The starting design is a 63-residue minibinder whose opening loop lies along a target strand while its two helices rest mainly against the target's helices. Its sequence is: PDVTVTGVSPATAAFIASFWNIILALIAADAGELNDKDVKKVIKKNFKTAKKAAKEIKKEKKQ

The target is integration host factor subunit beta from Bacteroidota: MKKLDIVNNITRKSEIKKNEVSQVVELFMNEIKAALIDGNSVFLRGFGSFTIKKRAKKKARNITKKTSVVVPAHMVPSFKVCKELRRKVSEKNPCQ

The two are predicted to dock like this:
């Protein structure tokens, strides 16, 4: 499902102009990005949470060059799916 | 609470919460838990709130 599909769904159900819906959807995505860039978290009920996690410094082997490379500690964005959604996915898609 | 956002302005929090309420209404409608009339009402109410909050966000970023 693409951004345009979400915009069309809201437009169809609401009589709100497509251009206005698109602007709000774009701003929503940009505000989540901005919050994460600023080191903040966003928690969305029924969906999950966007957070920032620290990745520890580690050595990695460069097999092509046969050398060790140091990967410095850094911050990465992370998304955690809420418990309810994980449960629904497992129930709908059982492993055989 | 449907949305919790840390370290952001009240306008940003209200915007994200209002838009997320629209998404939750769409999900409820697809699950048959909300009829078309109520979905439209929820979307229109929350969209109005989201637009108002978006204007406040824009003002804050220009200062």

Every structure and binding effect described here is predicted by computation, not measured. Each trial alters the incumbent, the best design so far, and all replacements are in the binder.

Does the Pro1Gln and Thr4Ile variant show enhanced predicted affinity over the starting design? Yes, enhanced, and it becomes the incumbent. In the opening loop, Gln1 grazes target Phe43 as well as Arg45, while Ile4 keeps threonine's backbone hydrogen bond and packing with target Phe43. A greasier side chain may suit that ring, though this trial cannot apportion credit.

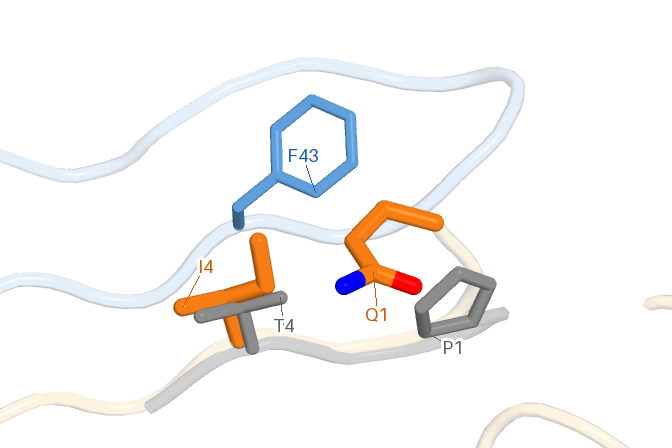
Thr4Ile and Pro1Gln with target Phe43, showing old side chains in gray, new ones in orange and target residues in blue. These views use one predicted model apiece and draw its polar contacts as dashes; the description keeps to bonds found in a majority of the models.

Is the Trp20Arg variant predicted to outperform the incumbent at binding? No, they perform alike, and tryptophan stays. At this first-helix position, arginine loses packing with target Phe28 and Phe47 but still meets Leu44 and hydrogen-bonds to the Arg45 backbone. Binder Ile23 now reaches target Phe28, perhaps compensating.

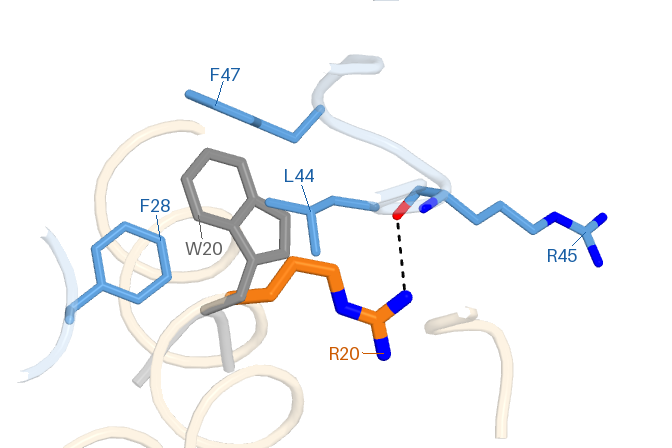
Trp20Arg with target Phe28, Leu44, Arg45 and Phe47.

Would swapping the incumbent for the Ile22Arg variant improve predicted binding? No, it is a large setback. Ile22, in the first helix, rests against target Ile10, and the variant cannot be placed reliably. A long, charged side chain probably fits this hydrophobic spot poorly.

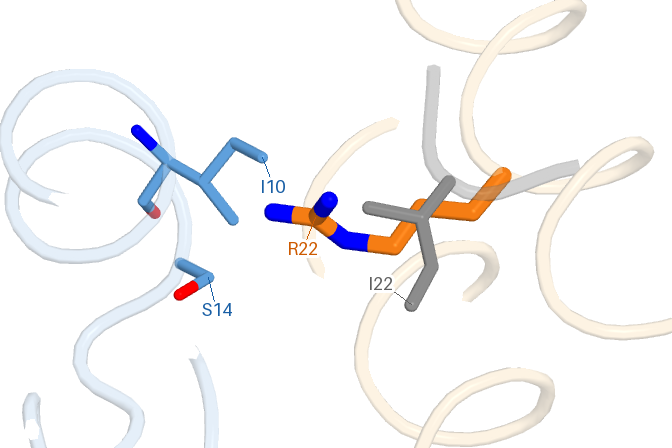
Ile22Arg with target Ile10 and Ser14.

Does the Gln1Asn, Lys40Arg and Phe47Lys variant show enhanced computed affinity over the incumbent? No, it is greatly diminished, with no dependable pose. Gln1 was peripheral, but in the second helix Lys40 formed a salt bridge with target Glu15, and binder Phe47 covered target Ile16, Glu20, Val21 and Val24. Putting a charge on that largely nonpolar patch is a plausible, unisolated cause.

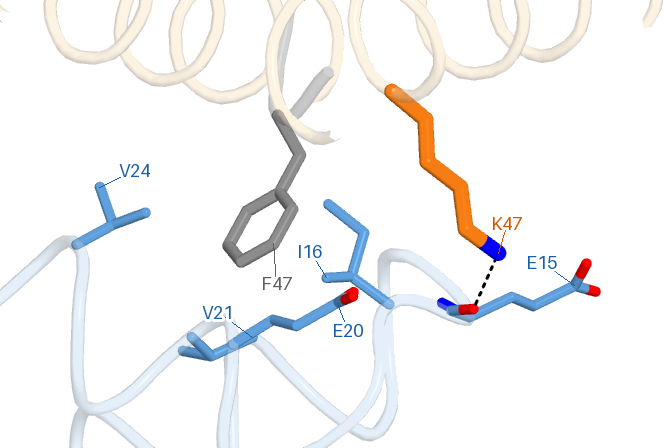
Phe47Lys with target Glu15, Ile16, Glu20, Val21 and Val24.

Is Gln1Asn alone expected to outperform the incumbent at binding? No, they perform alike, and glutamine stays. The shorter amide gives up faint contacts with target Phe43 and Arg45 at no evident cost. The previous loss therefore probably arose at binder position 40, 47 or both.

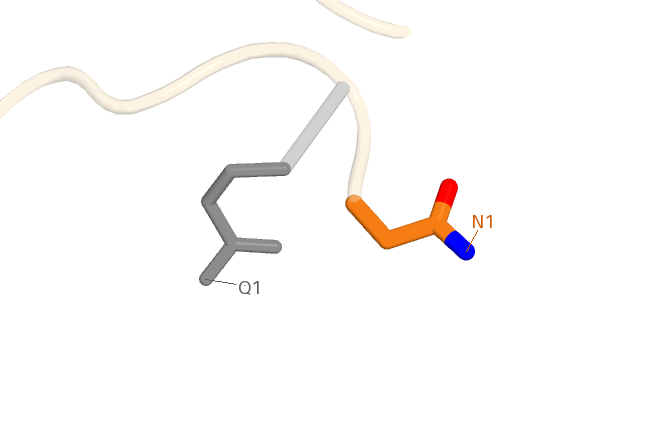
Gln1Asn, with the old binder laid onto the new pose and no target residue near enough to draw.

Would exchanging the incumbent for the Leu24Asp variant improve modelled binding? Yes, an improvement, and it is carried forward. Leucine, in the first helix, only brushed target Arg45, whereas aspartate forms a salt bridge with it. Binder Trp20 also gains packing with that arginine, and binder Asn21 a hydrogen bond, suggesting that the opposite charge holds it within their reach.

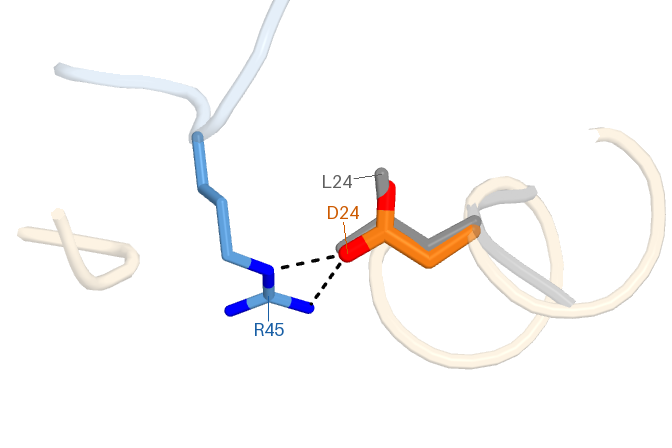
Leu24Asp with target Arg45.

Does the Thr12Ile and Val39Ile variant show enhanced predicted affinity over the incumbent? No, diminished. Ile12, in the first helix, presses on target Glu31, which threonine only skimmed, while Ile39, in the second, loses valine's contact with target Lys13. Either that loss or hydrocarbon crowding an acid could be responsible.

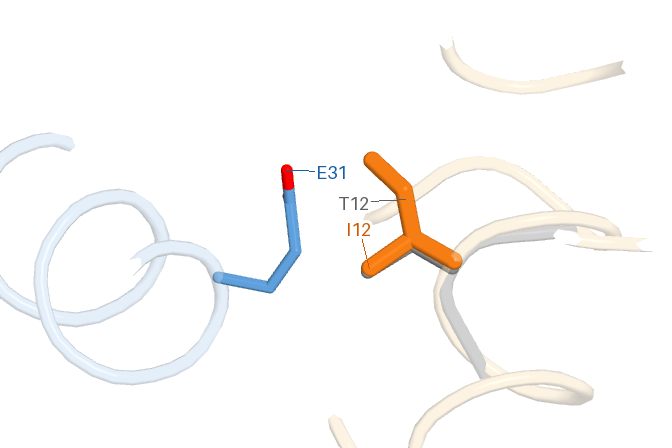
Thr12Ile with target Glu31.

Is the Val5Ala, Phe47Trp and Lys51Pro variant predicted to outperform the incumbent at binding? No, it underperforms badly. Ala5 loosens the loop's contact with target Val42, while Trp47 covers the same residues as phenylalanine. Pro51 forfeits a salt bridge to target Glu20 and may distort the second helix, making it a likely but unproven culprit.

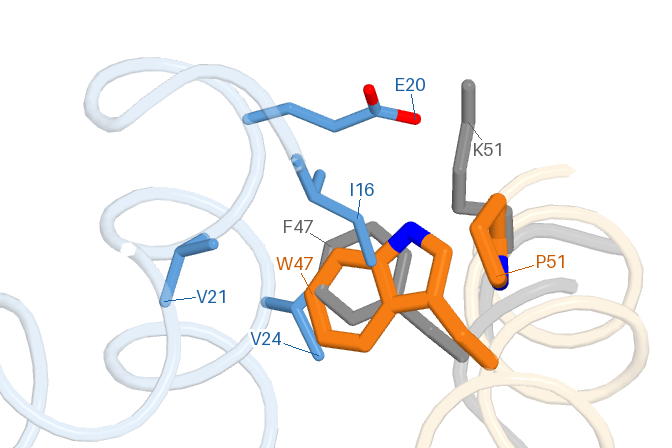
Phe47Trp and Lys51Pro with target Ile16, Glu20, Val21 and Val24.

Would swapping the incumbent for the Phe15Ala and Trp20Gln variant improve computed binding? No, it is a severe setback, and the binder's placement becomes uncertain. In the first helix, Phe15 lay against target Val24, Leu27 and Phe28, and Trp20 against target Phe28, Leu44, Arg45 and Phe47. Removing both aromatics presumably strips away too much hydrophobic surface. Arginine's earlier tolerance at position 20 casts suspicion on Phe15Ala, though glutamine may behave differently.

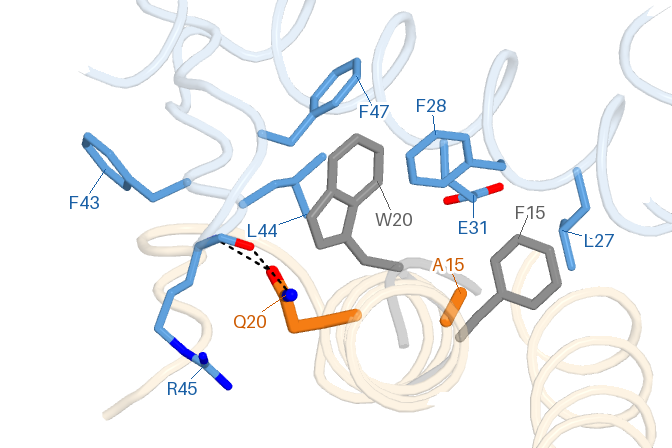
Trp20Gln and Phe15Ala with target residues including Leu27, Phe28, Leu44 and Phe47.

Does the Ala29Asp variant show enhanced modelled affinity over the incumbent? No, comparable, so it is not adopted. Alanine, in the first helix, had no lasting target contact, while aspartate forms a salt bridge with target Lys13. The pairing may only just repay the cost of drawing its charges away from water.

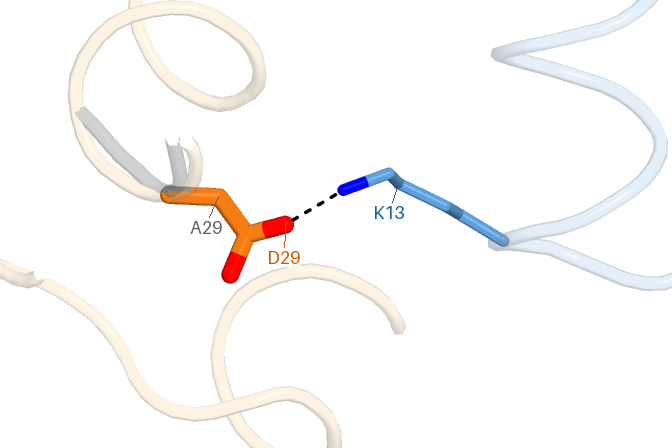
Ala29Asp with target Lys13.

Is the Asp2Thr and Asn46Ala variant expected to outperform the incumbent at binding? No, it underperforms by a wide margin. Where loop residue Asp2 grazed target Arg45, threonine packs and makes a backbone hydrogen bond, but binder Trp20 loses its hold on that arginine. Position 46, in the second helix, makes no steady contact either way. These mixed changes do not explain so large a loss.

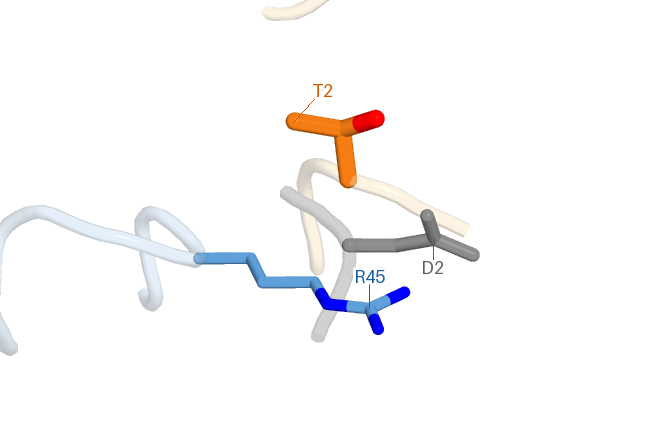
Asp2Thr with target Arg45.

Would trading the incumbent for the Val5Met, Asp24Glu and Ile43Asn variant improve predicted binding? No, it is a major setback, leaving no trustworthy pose. Val5 sat against target Val42, Asp24 paired with target Arg45, and second-helix Ile43 leaned on target Ser14. Added bulk, a longer acid or lost hydrophobicity could each contribute.

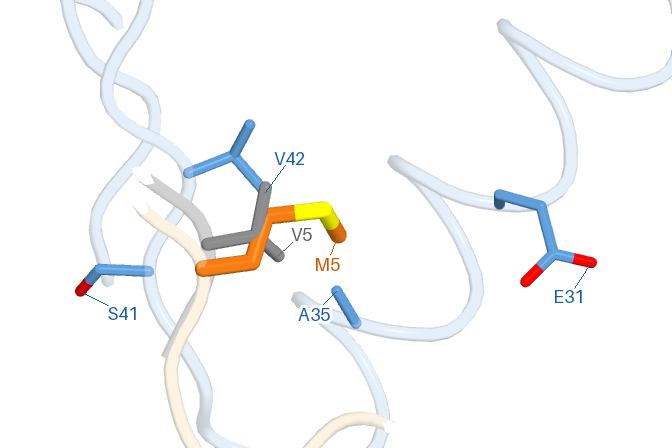
Val5Met with target Glu31, Ala35, Ser41 and Val42.

Does the Phe19Gln and Leu26Ile variant show enhanced computed affinity over the incumbent? No, it is sharply diminished, and no reliable arrangement emerges. In the first helix, Phe19 nestled among target Ile10, Val24, Val25 and Phe28, while Leu26 met target Asn9 and Lys13. A polar amide in that hydrophobic cluster seems the likelier problem, although neither replacement is tested alone.

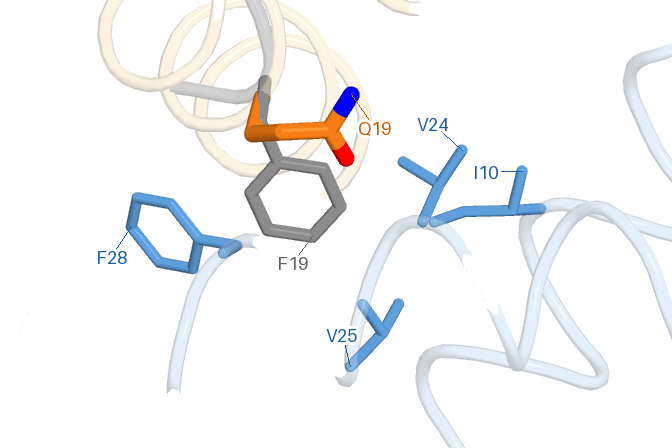
Phe19Gln with target Ile10, Val24, Val25 and Phe28.

Is the Asp24Asn, Ile43Val and Lys51Leu variant predicted to outperform the incumbent at binding? No, it underperforms heavily. Neutral Asn24 and Leu51 lose the salt bridges to target Arg45 and Glu20 respectively, and the smaller Val43 scarcely reaches target Ser14. Lost charge pairing and looser packing may both count.

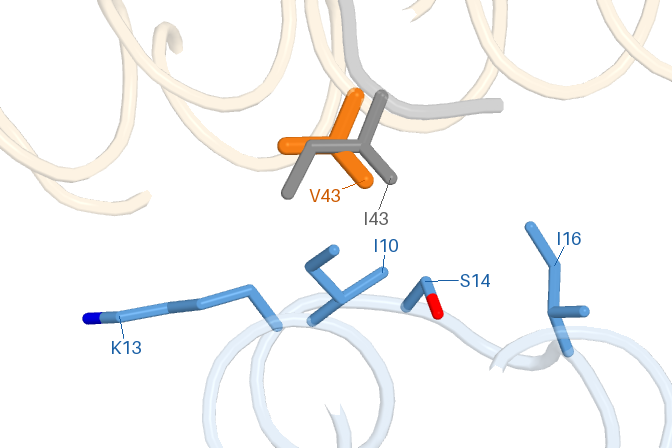
Ile43Val with target Ile10, Lys13, Ser14 and Ile16.

Would swapping the incumbent for the Val5Ala and Ile16Met variant improve modelled binding? No, it is a lateral change, and the incumbent stands. Ala5 again eases off target Val42. In the first helix, Met16 keeps isoleucine's contacts with target Phe28 and Glu31 and extends to Ile32 and Val42, perhaps filling the space alanine leaves.

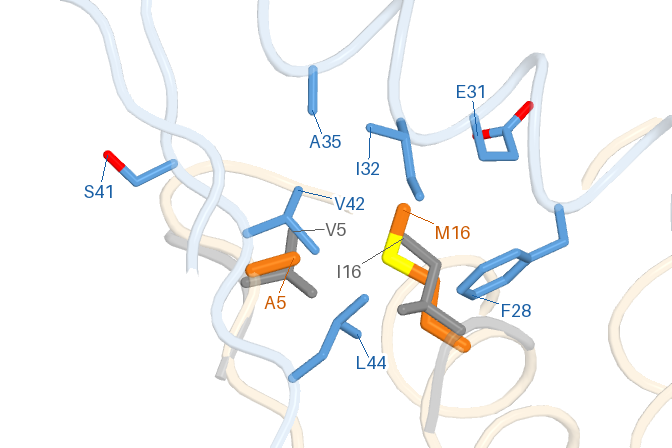
Ile16Met and Val5Ala with target residues including Phe28, Glu31, Ile32 and Val42.

Does the Asp2Glu, Leu26Val and Ala29Asp variant show enhanced predicted affinity over the incumbent? Yes, enhanced, and all three are kept. Glu2, like aspartate, touches the target only lightly. Val26 stays against target Lys13 but releases Asn9, and Asp29 adds packing and a salt bridge with that lysine. Binder Asp30 now hydrogen-bonds to target Asn9 and also pairs with Lys13. Since Ala29Asp alone made no clear difference, the smaller valine may be making room for the acids, though a contribution from Glu2 remains possible.

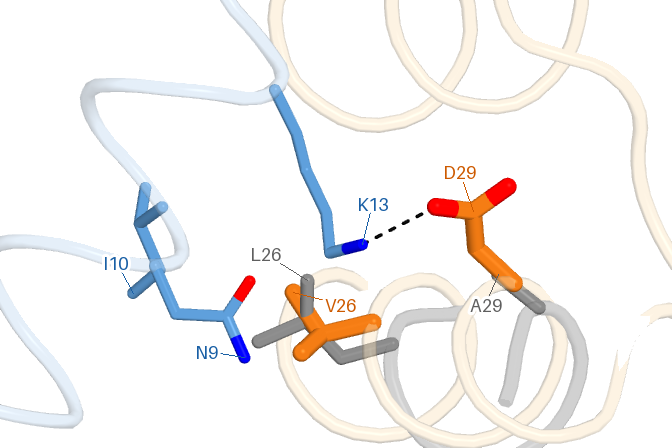
Leu26Val and Ala29Asp with target Asn9, Ile10 and Lys13.

This design is the best overall and is predicted to bind far better than the start, with a confidently modelled interface. It carries Pro1Gln, Asp2Glu, Thr4Ile, Leu24Asp, Leu26Val and Ala29Asp: QEVIVTGVSPATAAFIASFWNIIDAVIADDAGELNDKDVKKVIKKNFKTAKKAAKEIKKEKKQ

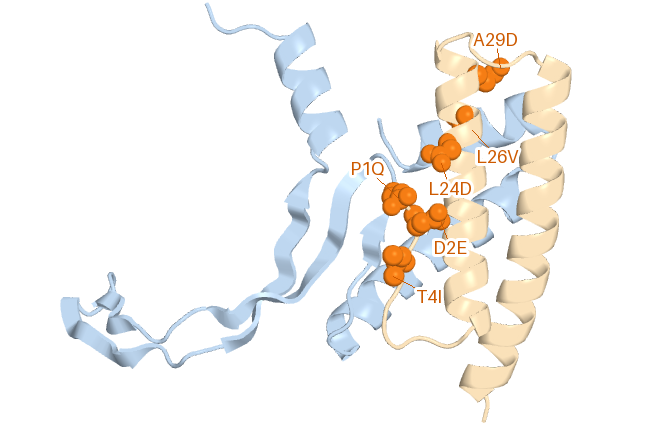
The whole final complex, with the target pale blue, the binder pale orange and side chains that differ from the start as orange spheres.

The predictions favor a hydrophobic center bordered by complementary charges. Binder Phe15, Phe19, Ile22 and Phe47 cover the target's nonpolar helical surface and appear to need aromatic or branched hydrophobic side chains, although only Ile22 is tested alone. The opening loop pairs with the target strand through its backbone, with nonpolar Ile4 against target Phe43. Binder position 20 accepts tryptophan or arginine, and position 1 either amide.

Around that center, the clearest predicted gain comes from aspartate at binder position 24, facing target Arg45. Acids at binder positions 29 and 30 suit target Lys13 in the company of Val26 and Glu2, while binder Lys40 and Lys51 match target Glu15 and Glu20. The predictions argue against polar or much smaller residues at the central hydrophobic positions and, less certainly, against proline in the second helix or neutralizing the established salt bridges. An added contact alone does not guarantee better predicted binding.